# An antibody Fv against the 13 kDa ribonucleoprotein-associated protein of Eremothecium gossypii

## The surface under the antibody

The surface we will be looking at belonged to the 13 kDa ribonucleoprotein-associated protein of Eremothecium gossypii. It was mostly helical, with loops at its edges, and it mixed acidic side chains with lysines and a few hydrophobic groups. Nothing you will hear about comes from a binding experiment, as every structure and every effect was predicted.

The target sequence: MSSTPNPKAFPLADAALTQQILDVVQQASNMRQLKKGANEATKTLNRGISEFIIMAADCEPIEILLHLPLLCEDKNVPYVFVPSRVALGRACGVSRPVIAASITTNDASAIKSQIYAVKDKIETLLI

The starting antibody Fv: VH: QVQLQESGPGLVAPSQSLSITCTVSGFSLTARRVNWVRQPPGKGLEWLGMITRLGGTHYNSALKSRLSISKDNSKSQVFLKMNSLHTDDTARYYCARQFDYRLDYWGQGTTLTVSS VL: DIVLTQSPASLSASVGETVTITCRASGNIRFRLAWYQQKQGKSPQLLVYYGEVLADGVPSRFSGSGSGTQYSLKINSLQPDDFGSYYCQHSYRSPYTFGGGTKLEIK

This is the structural model for those sequences.
Amino acid sequence: MSSTPNPKAFPLADAALTQQILDVVQQASNMRQLKKGANEATKTLNRGISEFIIMAADCEPIEILLHLPLLCEDKNVPYVFVPSRVALGRACGVSRPVIAASITTNDASAIKSQIYAVKDKIETLLI
Amino acid sequence: QVQLQESGPGLVAPSQSLSITCTVSGFSLTARRVNWVRQPPGKGLEWLGMITRLGGTHYNSALKSRLSISKDNSKSQVFLKMNSLHTDDTARYYCARQFDYRLDYWGQGTTLTVSS
Amino acid sequence: DIVLTQSPASLSASVGETVTITCRASGNIRFRLAWYQQKQGKSPQLLVYYGEVLADGVPSRFSGSGSGTQYSLKINSLQPDDFGSYYCQHSYRSPYTFGGGTKLEIK
Repeated sequence: MSSTPNPKAFPLADAALTQQILDVVQQASNMRQLKKGANEATKTLNRGISEFIIMAADCEPIEILLHLPLLCEDKNVPYVFVPSRVALGRACGVSRPVIAASITTNDASAIKSQIYAVKDKIETLLI
Repeated sequence: QVQLQESGPGLVAPSQSLSITCTVSGFSLTARRVNWVRQPPGKGLEWLGMITRLGGTHYNSALKSRLSISKDNSKSQVFLKMNSLHTDDTARYYCARQFDYRLDYWGQGTTLTVSS
Repeated sequence: DIVLTQSPASLSASVGETVTITCRASGNIRFRLAWYQQKQGKSPQLLVYYGEVLADGVPSRFSGSGSGTQYSLKINSLQPDDFGSYYCQHSYRSPYTFGGGTKLEIK
């Protein structure tokens, strides 16, 4: 296996779902429904305001992210890895890599249905 | 197809312990959470607890000291144990698969009667 | 713990009528609410999740609505098969809880 994803980066979104996730991240950033960074993501999970968590599979070392899957399981929040922290950073509206992000809840959000569609697809990745 | 099936002792004396097994098929226990729910005769549903994909456990606050949930992923089995049984524990016991925020598949349930 | 209060506790209605069942949460559950139908002697079956999304195979005469702490299940044009008990349930944070249930009876 000359190129394989980090097995700890599970579940990993495929190319189509990755693009859908990054589109929602960009929309959420515009709507101020986004928190960037692993610490900020942790805070949203503890506060009960996270819709889902996105992590970058190319984070080195990946171990700095691995408390997030455990916390998401505890809080019943979907989580997913996308391949590139650079692409995630761009979707977040910044010029630096972003290794983790949280889509935050807003009951009146114009993107609520798009968020729910992504959450449902993330759950179907777990087979 | 997704199926869950509960099996238990049927009749147990007070102060003894209960062990119920939920055997699942059509999905992996590493992919879905499983919840336990009971229903006393003629009464509503009561959530007992849940085991996460990664093996974390959560329990009904009032019953926490008497409950234990565990699983064997390779055998596709989830276990509910309850100690210090009372007659009030007489109920139908269900296991149900959780998909994000919903319990989408339920077993048929198994009846426990606690009687001397 | 988040408490779910369903109303009414029981309801009599005729075939063809429209009924609404409500579920009030003691704290914001952020659309993590599901509705279940239970017919006599059967296991519960999922009707609605995310407060408003119909589960696969559920007739369109069922609908969910609400947000925050207030949620409703509406059944248009009741059919004989719709009589039974209905429960709301949240999965926002542990412990999960069920509402007390609503028994829907034929008038």

I will mark heavy-chain residues with H: and light-chain residues with L:, numbered sequentially along each chain. Residues without a prefix are the target's.

The heavy chain covered a helix bearing Glu73 and Asp74, the adjoining Asn76, and a second helical stretch bearing Asp120 and Glu123. The light chain lay over Lys112, Tyr116 and the loops around Gly48 and Asp107. Each mutant was compared with the parent sequence, meaning the best design up to that point.

## CDR-L1 beside Asp107

Let us begin with tryptophan in place of L:Phe31, whose ring packed against Asp107. Computed binding was essentially unchanged. The larger indole kept that contact and reached Lys112 and Tyr116, while L:Tyr50 picked up Lys119. There was evidently room for more bulk here, but filling it earned nothing.

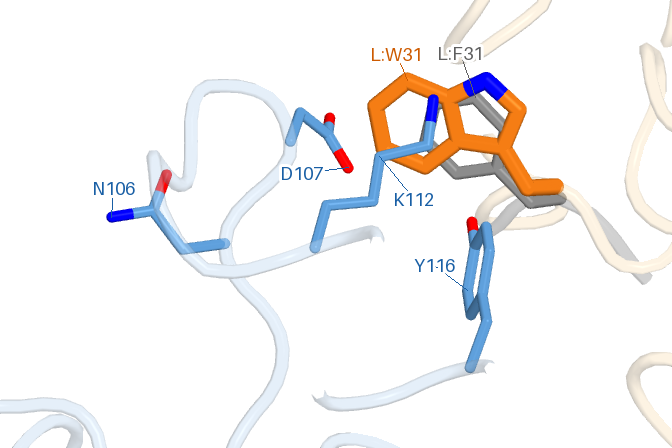
Tryptophan (orange) in place of L:Phe31 (gray), with the target's Asp107, Lys112 and Tyr116 in blue. Throughout, dashed lines are the polar contacts of just the one model drawn; the description keeps to bonds found in a majority of the models.

What about a smaller side chain, valine in place of the same L:Phe31 on Asp107? This mutant also ranked level with the parent sequence. Valine only grazed Asp107 and Tyr116. Since the ring could be enlarged or removed to so little effect, its packing was probably contributing little.

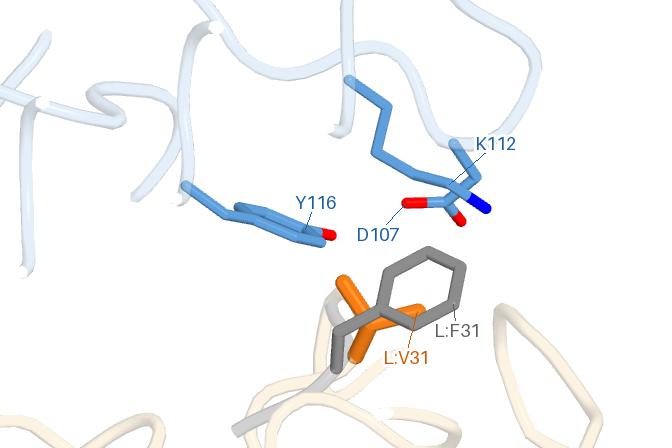
Valine in place of L:Phe31, near Asp107, Lys112 and Tyr116.

## CDR-H3 against Asp120 and Glu123

The next mutant had histidine in place of H:Phe99, which rested on Glu123 and Thr124. It was a poorer predicted binder. Histidine made a hydrogen bond to Asp120 and stayed against Glu123, but it lost Thr124. A polar group pays to shed its water, and I suspect the new bond could not cover both that cost and the lost packing.

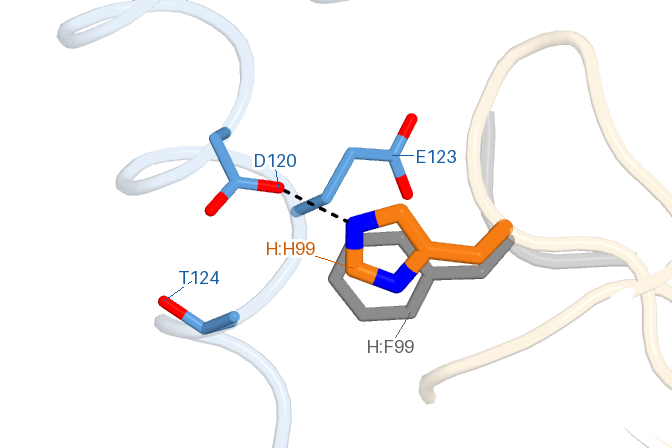
Histidine in place of H:Phe99, with Asp120, Glu123 and Thr124.

One position along came threonine in place of H:Asp100. The aspartate hydrogen-bonded to Asn76 through its backbone and packed on Glu123, with its negative charge close to both Asp120 and Glu123.

Computed binding went up, and this mutant became the parent sequence. Threonine kept the bond to Asn76 and the packing, added a backbone hydrogen bond to Glu123, and hydrogen-bonded to Asp120. That aspartate also gained packing from H:Phe99 and a hydrogen bond from L:Tyr50. Exchanging a carboxylate for a neutral hydroxyl probably relieved repulsion and let the neighbors settle against the acidic helix.

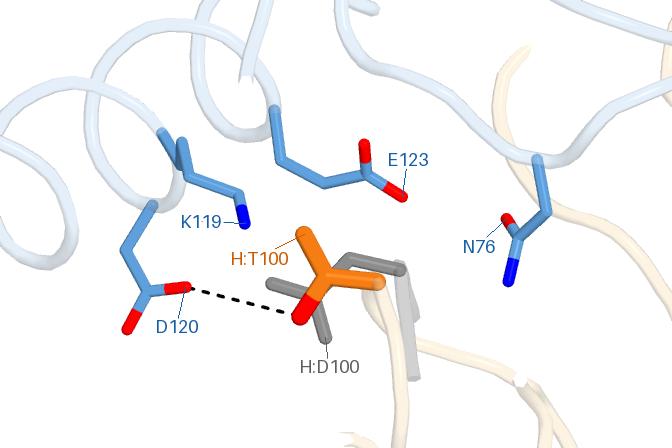
Threonine in place of H:Asp100, among Asn76, Lys119, Asp120 and Glu123.

## The rim at Thr105 and Ile127

In CDR-L1, we had glutamine in place of L:Arg30, which in this parent sequence packed on Thr105. The substitution was predicted to be tolerated, without a gain. Glutamine lay against Thr105 too, suggesting that this contact did not need a positive charge.

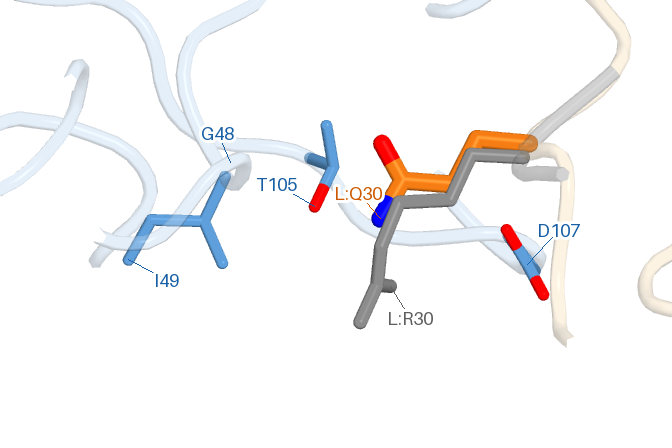
Glutamine in place of L:Arg30, near Gly48, Ile49, Thr105 and Asp107.

Over in CDR-H1 came isoleucine in place of H:Ala31, whose methyl group sat against Leu126 and Ile127 at the target's C terminus. The mutant ranked worse. Isoleucine touched the same residues, while H:Thr100 lost its backbone bond to Glu123. Hydrophobic neighbors do not guarantee spare room, and the branched side chain may have nudged the heavy chain out of position.

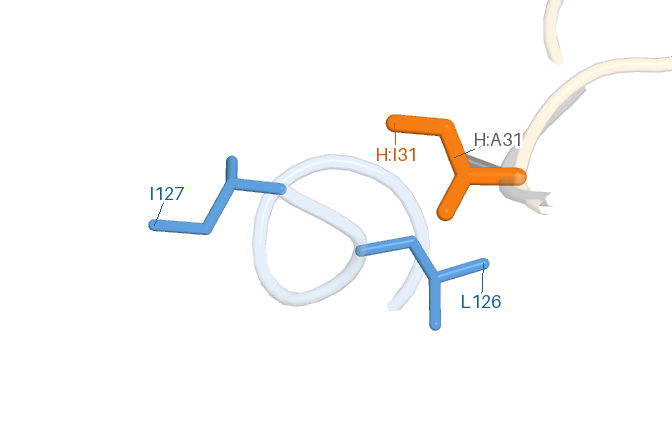
Isoleucine in place of H:Ala31, beside Leu126 and Ile127.

## Along the helix from Lys112 to Thr124

Now consider methionine in place of L:Tyr50 in CDR-L2. The tyrosine packed on Tyr116 and Lys119 and hydrogen-bonded to Asp120.

This mutant was predicted to bind much more weakly. Methionine retained only the contact with Tyr116, and H:Thr100 lost its bonds to Asp120 and Glu123. A flexible thioether offers neither a flat ring nor a hydroxyl, and together those features had probably steadied both antibody chains against this helix.

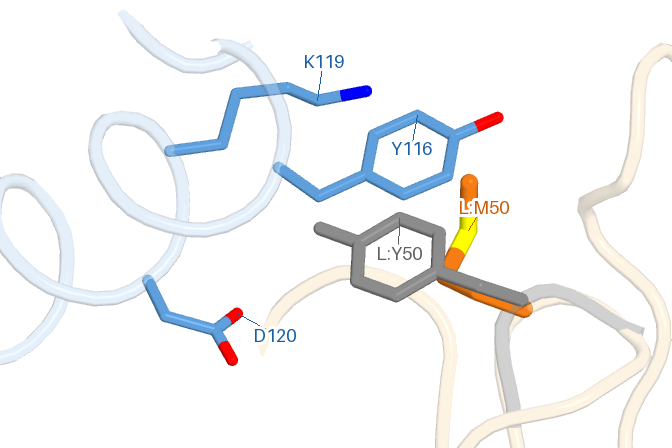
Methionine in place of L:Tyr50, facing Tyr116, Lys119 and Asp120.

Back in CDR-H3, the next substitution was arginine in place of H:Phe99, which by now packed on Asp120, Glu123 and Thr124. Computed binding went down sharply.

Arginine did form a salt bridge with Glu123, but it no longer packed on Asp120 or Thr124. H:Arg53 lost its own bridge to Glu123, and the bonds from H:Arg32 to the Leu126 backbone and from H:Thr100 to Asn76 disappeared, although CDR-H2 gained contacts elsewhere. Taken with histidine, this suggested that the position needed a nonpolar ring for packing, even among acidic neighbors.

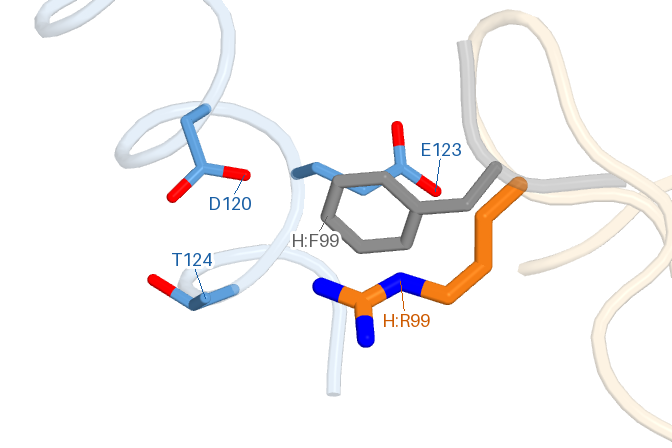
Arginine in place of H:Phe99, with Asp120, Glu123 and Thr124.

Further along the helix came aspartate in place of L:Glu52, the salt-bridge partner of Lys112. The ranking hardly moved. The shorter acid made no lasting contact with the target, so the bridge had apparently been worth little, as is common for ion pairs at the edge of an interface.

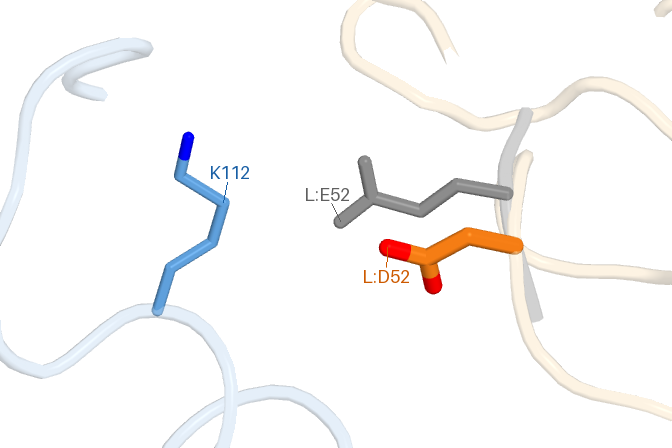
Aspartate in place of L:Glu52, opposite Lys112.

We then returned to CDR-L1, with asparagine in place of L:Phe31, still packed against Asp107. This substitution was predicted to be advantageous and joined H:Thr100 in the parent sequence.

Asparagine hydrogen-bonded to Tyr116, and the framework residue L:Ser67 came to lie on Asp107. Tryptophan and valine had varied the size without benefit, so the likely difference was a compact amide able to make a specific polar contact.

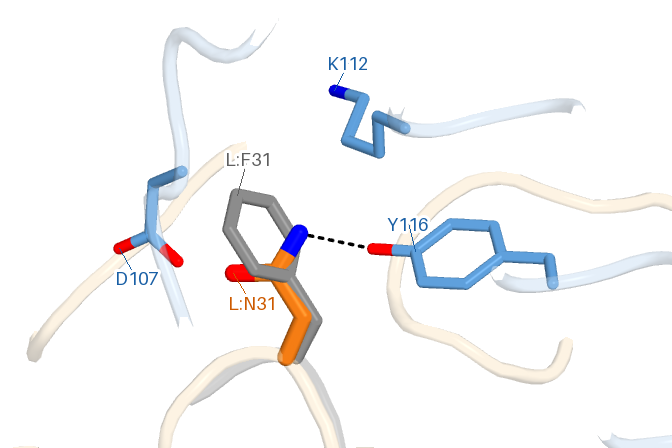
Asparagine in place of L:Phe31, near Asp107, Lys112 and Tyr116.

## The heavy chain around Glu73

Here we had leucine in place of H:Arg33 in CDR-H1. The arginine formed a salt bridge with Glu73, hydrogen-bonded to that residue's backbone, and both packed on and hydrogen-bonded to Asn76.

The mutant was a far poorer predicted binder. Leucine found no stable partner. H:Thr52 and H:Leu54 gained contacts nearby, but more distant ones were lost, including the bond from L:Asn31 to Tyr116. The guanidinium group had probably anchored the antibody here, a job that a shorter hydrocarbon could not take over.

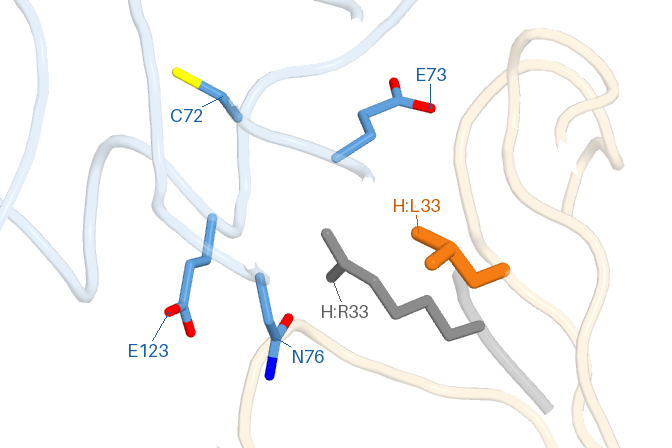
Leucine in place of H:Arg33, with Cys72, Glu73, Asn76 and Glu123.

In CDR-H2 came phenylalanine in place of H:Leu54, which in this parent sequence packed only on Glu73. The mutant was predicted to bind more tightly, and it became the new parent sequence.

The ring lay across both Leu70 and Glu73, while H:Gln98 and the backbone of L:Ser91 regained hydrogen bonds to Asn76. Leucine had reached Leu70 in only some of the models, so the broader ring plausibly covered that hydrophobic spot more dependably.

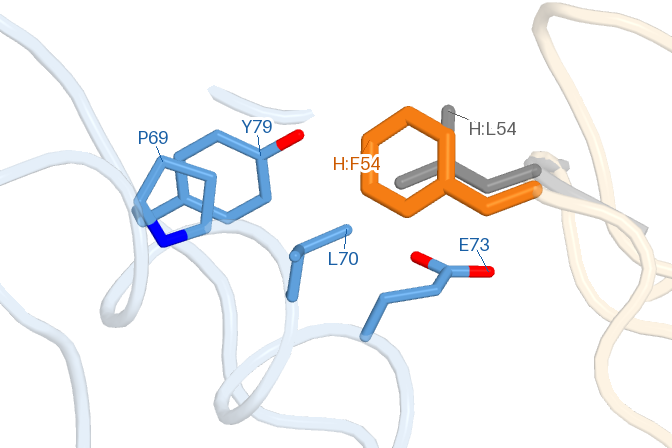
Phenylalanine in place of H:Leu54, near Pro69, Leu70, Glu73 and Tyr79.

Next was glycine in place of H:Arg33, which still held Glu73 by its side chain and backbone and leaned on Asn76. This ranked worse. Glycine made no persistent contact, and the surrounding packing shifted: H:Ala31 and H:Arg53 left Leu126, H:Arg32 moved onto it, and H:Phe99 left Asp120. With both glycine and leucine falling short, the missing arginine interactions seemed the common cause.

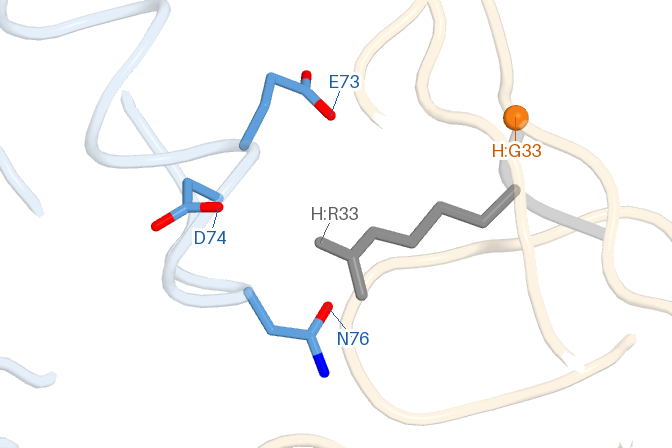
Glycine in place of H:Arg33, opposite Glu73, Asp74 and Asn76.

Another mutant carried methionine in place of H:Arg53. This arginine packed on Glu73 and Leu126, formed a salt bridge with Glu73, and hydrogen-bonded to Tyr79 and, through its own backbone, to Glu73.

The substitution was predicted to be severely damaging. Methionine preserved the packing and the backbone bond, but lost the salt bridge and the bond to Tyr79. That made for an informative comparison, pointing to the charged, hydrogen-bonding tip as the valuable part of the side chain.

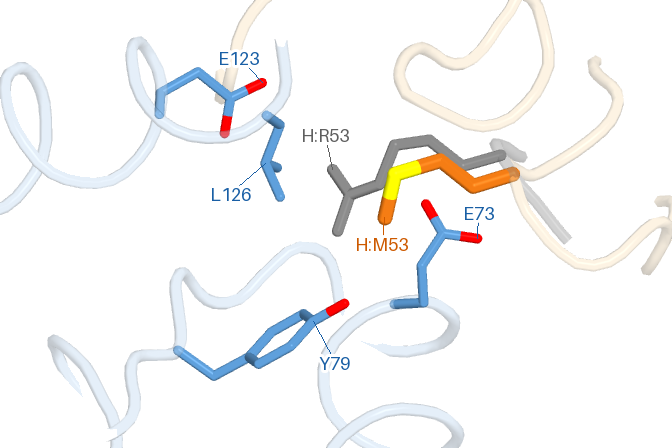
Methionine in place of H:Arg53, with Glu73, Tyr79, Glu123 and Leu126.

## The loops at Asn76 and Gly48

Two substitutions then arrived together: serine in place of H:Tyr101 in CDR-H3, and histidine in place of L:Tyr92 in CDR-L3. The first tyrosine packed on Asn76 and Lys119 and hydrogen-bonded to the Asn76 backbone. The second packed on Gly48 and hydrogen-bonded to its backbone.

Computed binding went up, and both were carried into the parent sequence. Serine merely brushed Asn76, and histidine kept the packing on Gly48 without the bond. H:Gln98 and L:Ser91 also lost their bonds to Asn76, while the backbone of L:Gly68 gained one to Asp107. These contacts did not readily explain the improvement, and neither substitution was tried alone, so I cannot credit either.

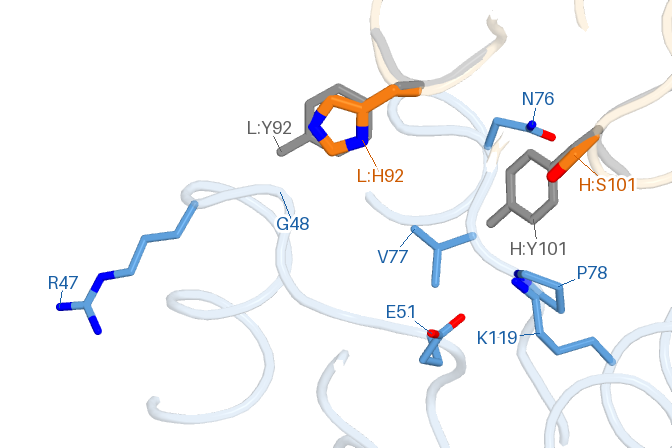
Serine in place of H:Tyr101 and histidine in place of L:Tyr92, with Gly48, Glu51, Asn76 and Lys119.

On this background, leucine in place of H:Arg33 came up again, with the arginine still bound to Glu73 and packed on Asn76. The mutant ranked far worse. The prediction did not settle on a reliable arrangement of the complex, so I have no new contacts to describe. The intervening substitutions had apparently not made this arginine dispensable.

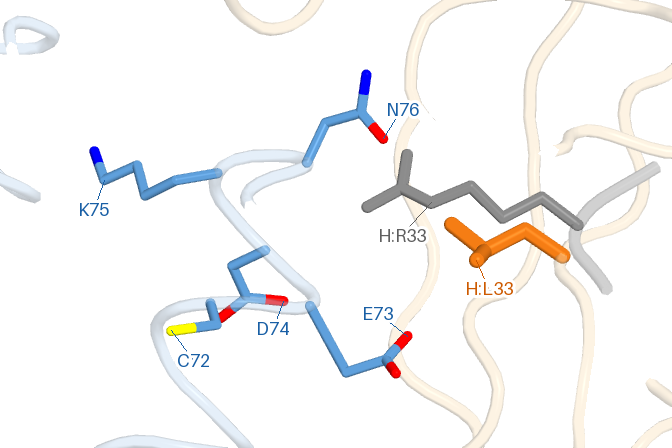
Leucine in place of H:Arg33, beside the target stretch from Cys72 to Asn76.

## The whole interface

The best design overall combined H:Phe54, H:Thr100, H:Ser101, L:Asn31 and L:His92. It ranked far better than the starting antibody, and its interface was predicted with confidence.

Its sequence: VH: QVQLQESGPGLVAPSQSLSITCTVSGFSLTARRVNWVRQPPGKGLEWLGMITRFGGTHYNSALKSRLSISKDNSKSQVFLKMNSLHTDDTARYYCARQFTSRLDYWGQGTTLTVSS VL: DIVLTQSPASLSASVGETVTITCRASGNIRNRLAWYQQKQGKSPQLLVYYGEVLADGVPSRFSGSGSGTQYSLKINSLQPDDFGSYYCQHSHRSPYTFGGGTKLEIK

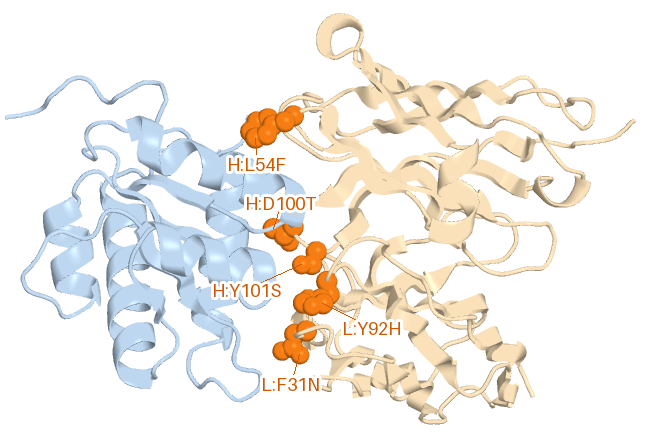
The whole final complex, with the target in pale blue, the binder in pale orange and the side chains that differ from the start as orange spheres.

So what did this target want? The predictions favored arginines at H:33 and H:53, both paired with Glu73, with a phenylalanine at H:54 covering Leu70. Along the other helix they favored a nonpolar ring at H:99, a small neutral polar residue at H:100, and a tyrosine at L:50 whose ring and hydroxyl spanned Tyr116 to Asp120. They also preferred a compact amide at L:31 facing Tyr116, and H:Ser101 with L:His92 as a pair. L:30 and L:52 accepted the modest changes tried there.

The predictions argued against a negative charge beside Asp120 and Glu123, extra bulk at H:31, polar replacements for H:Phe99, and the loss of L:Tyr50 or of either arginine at Glu73.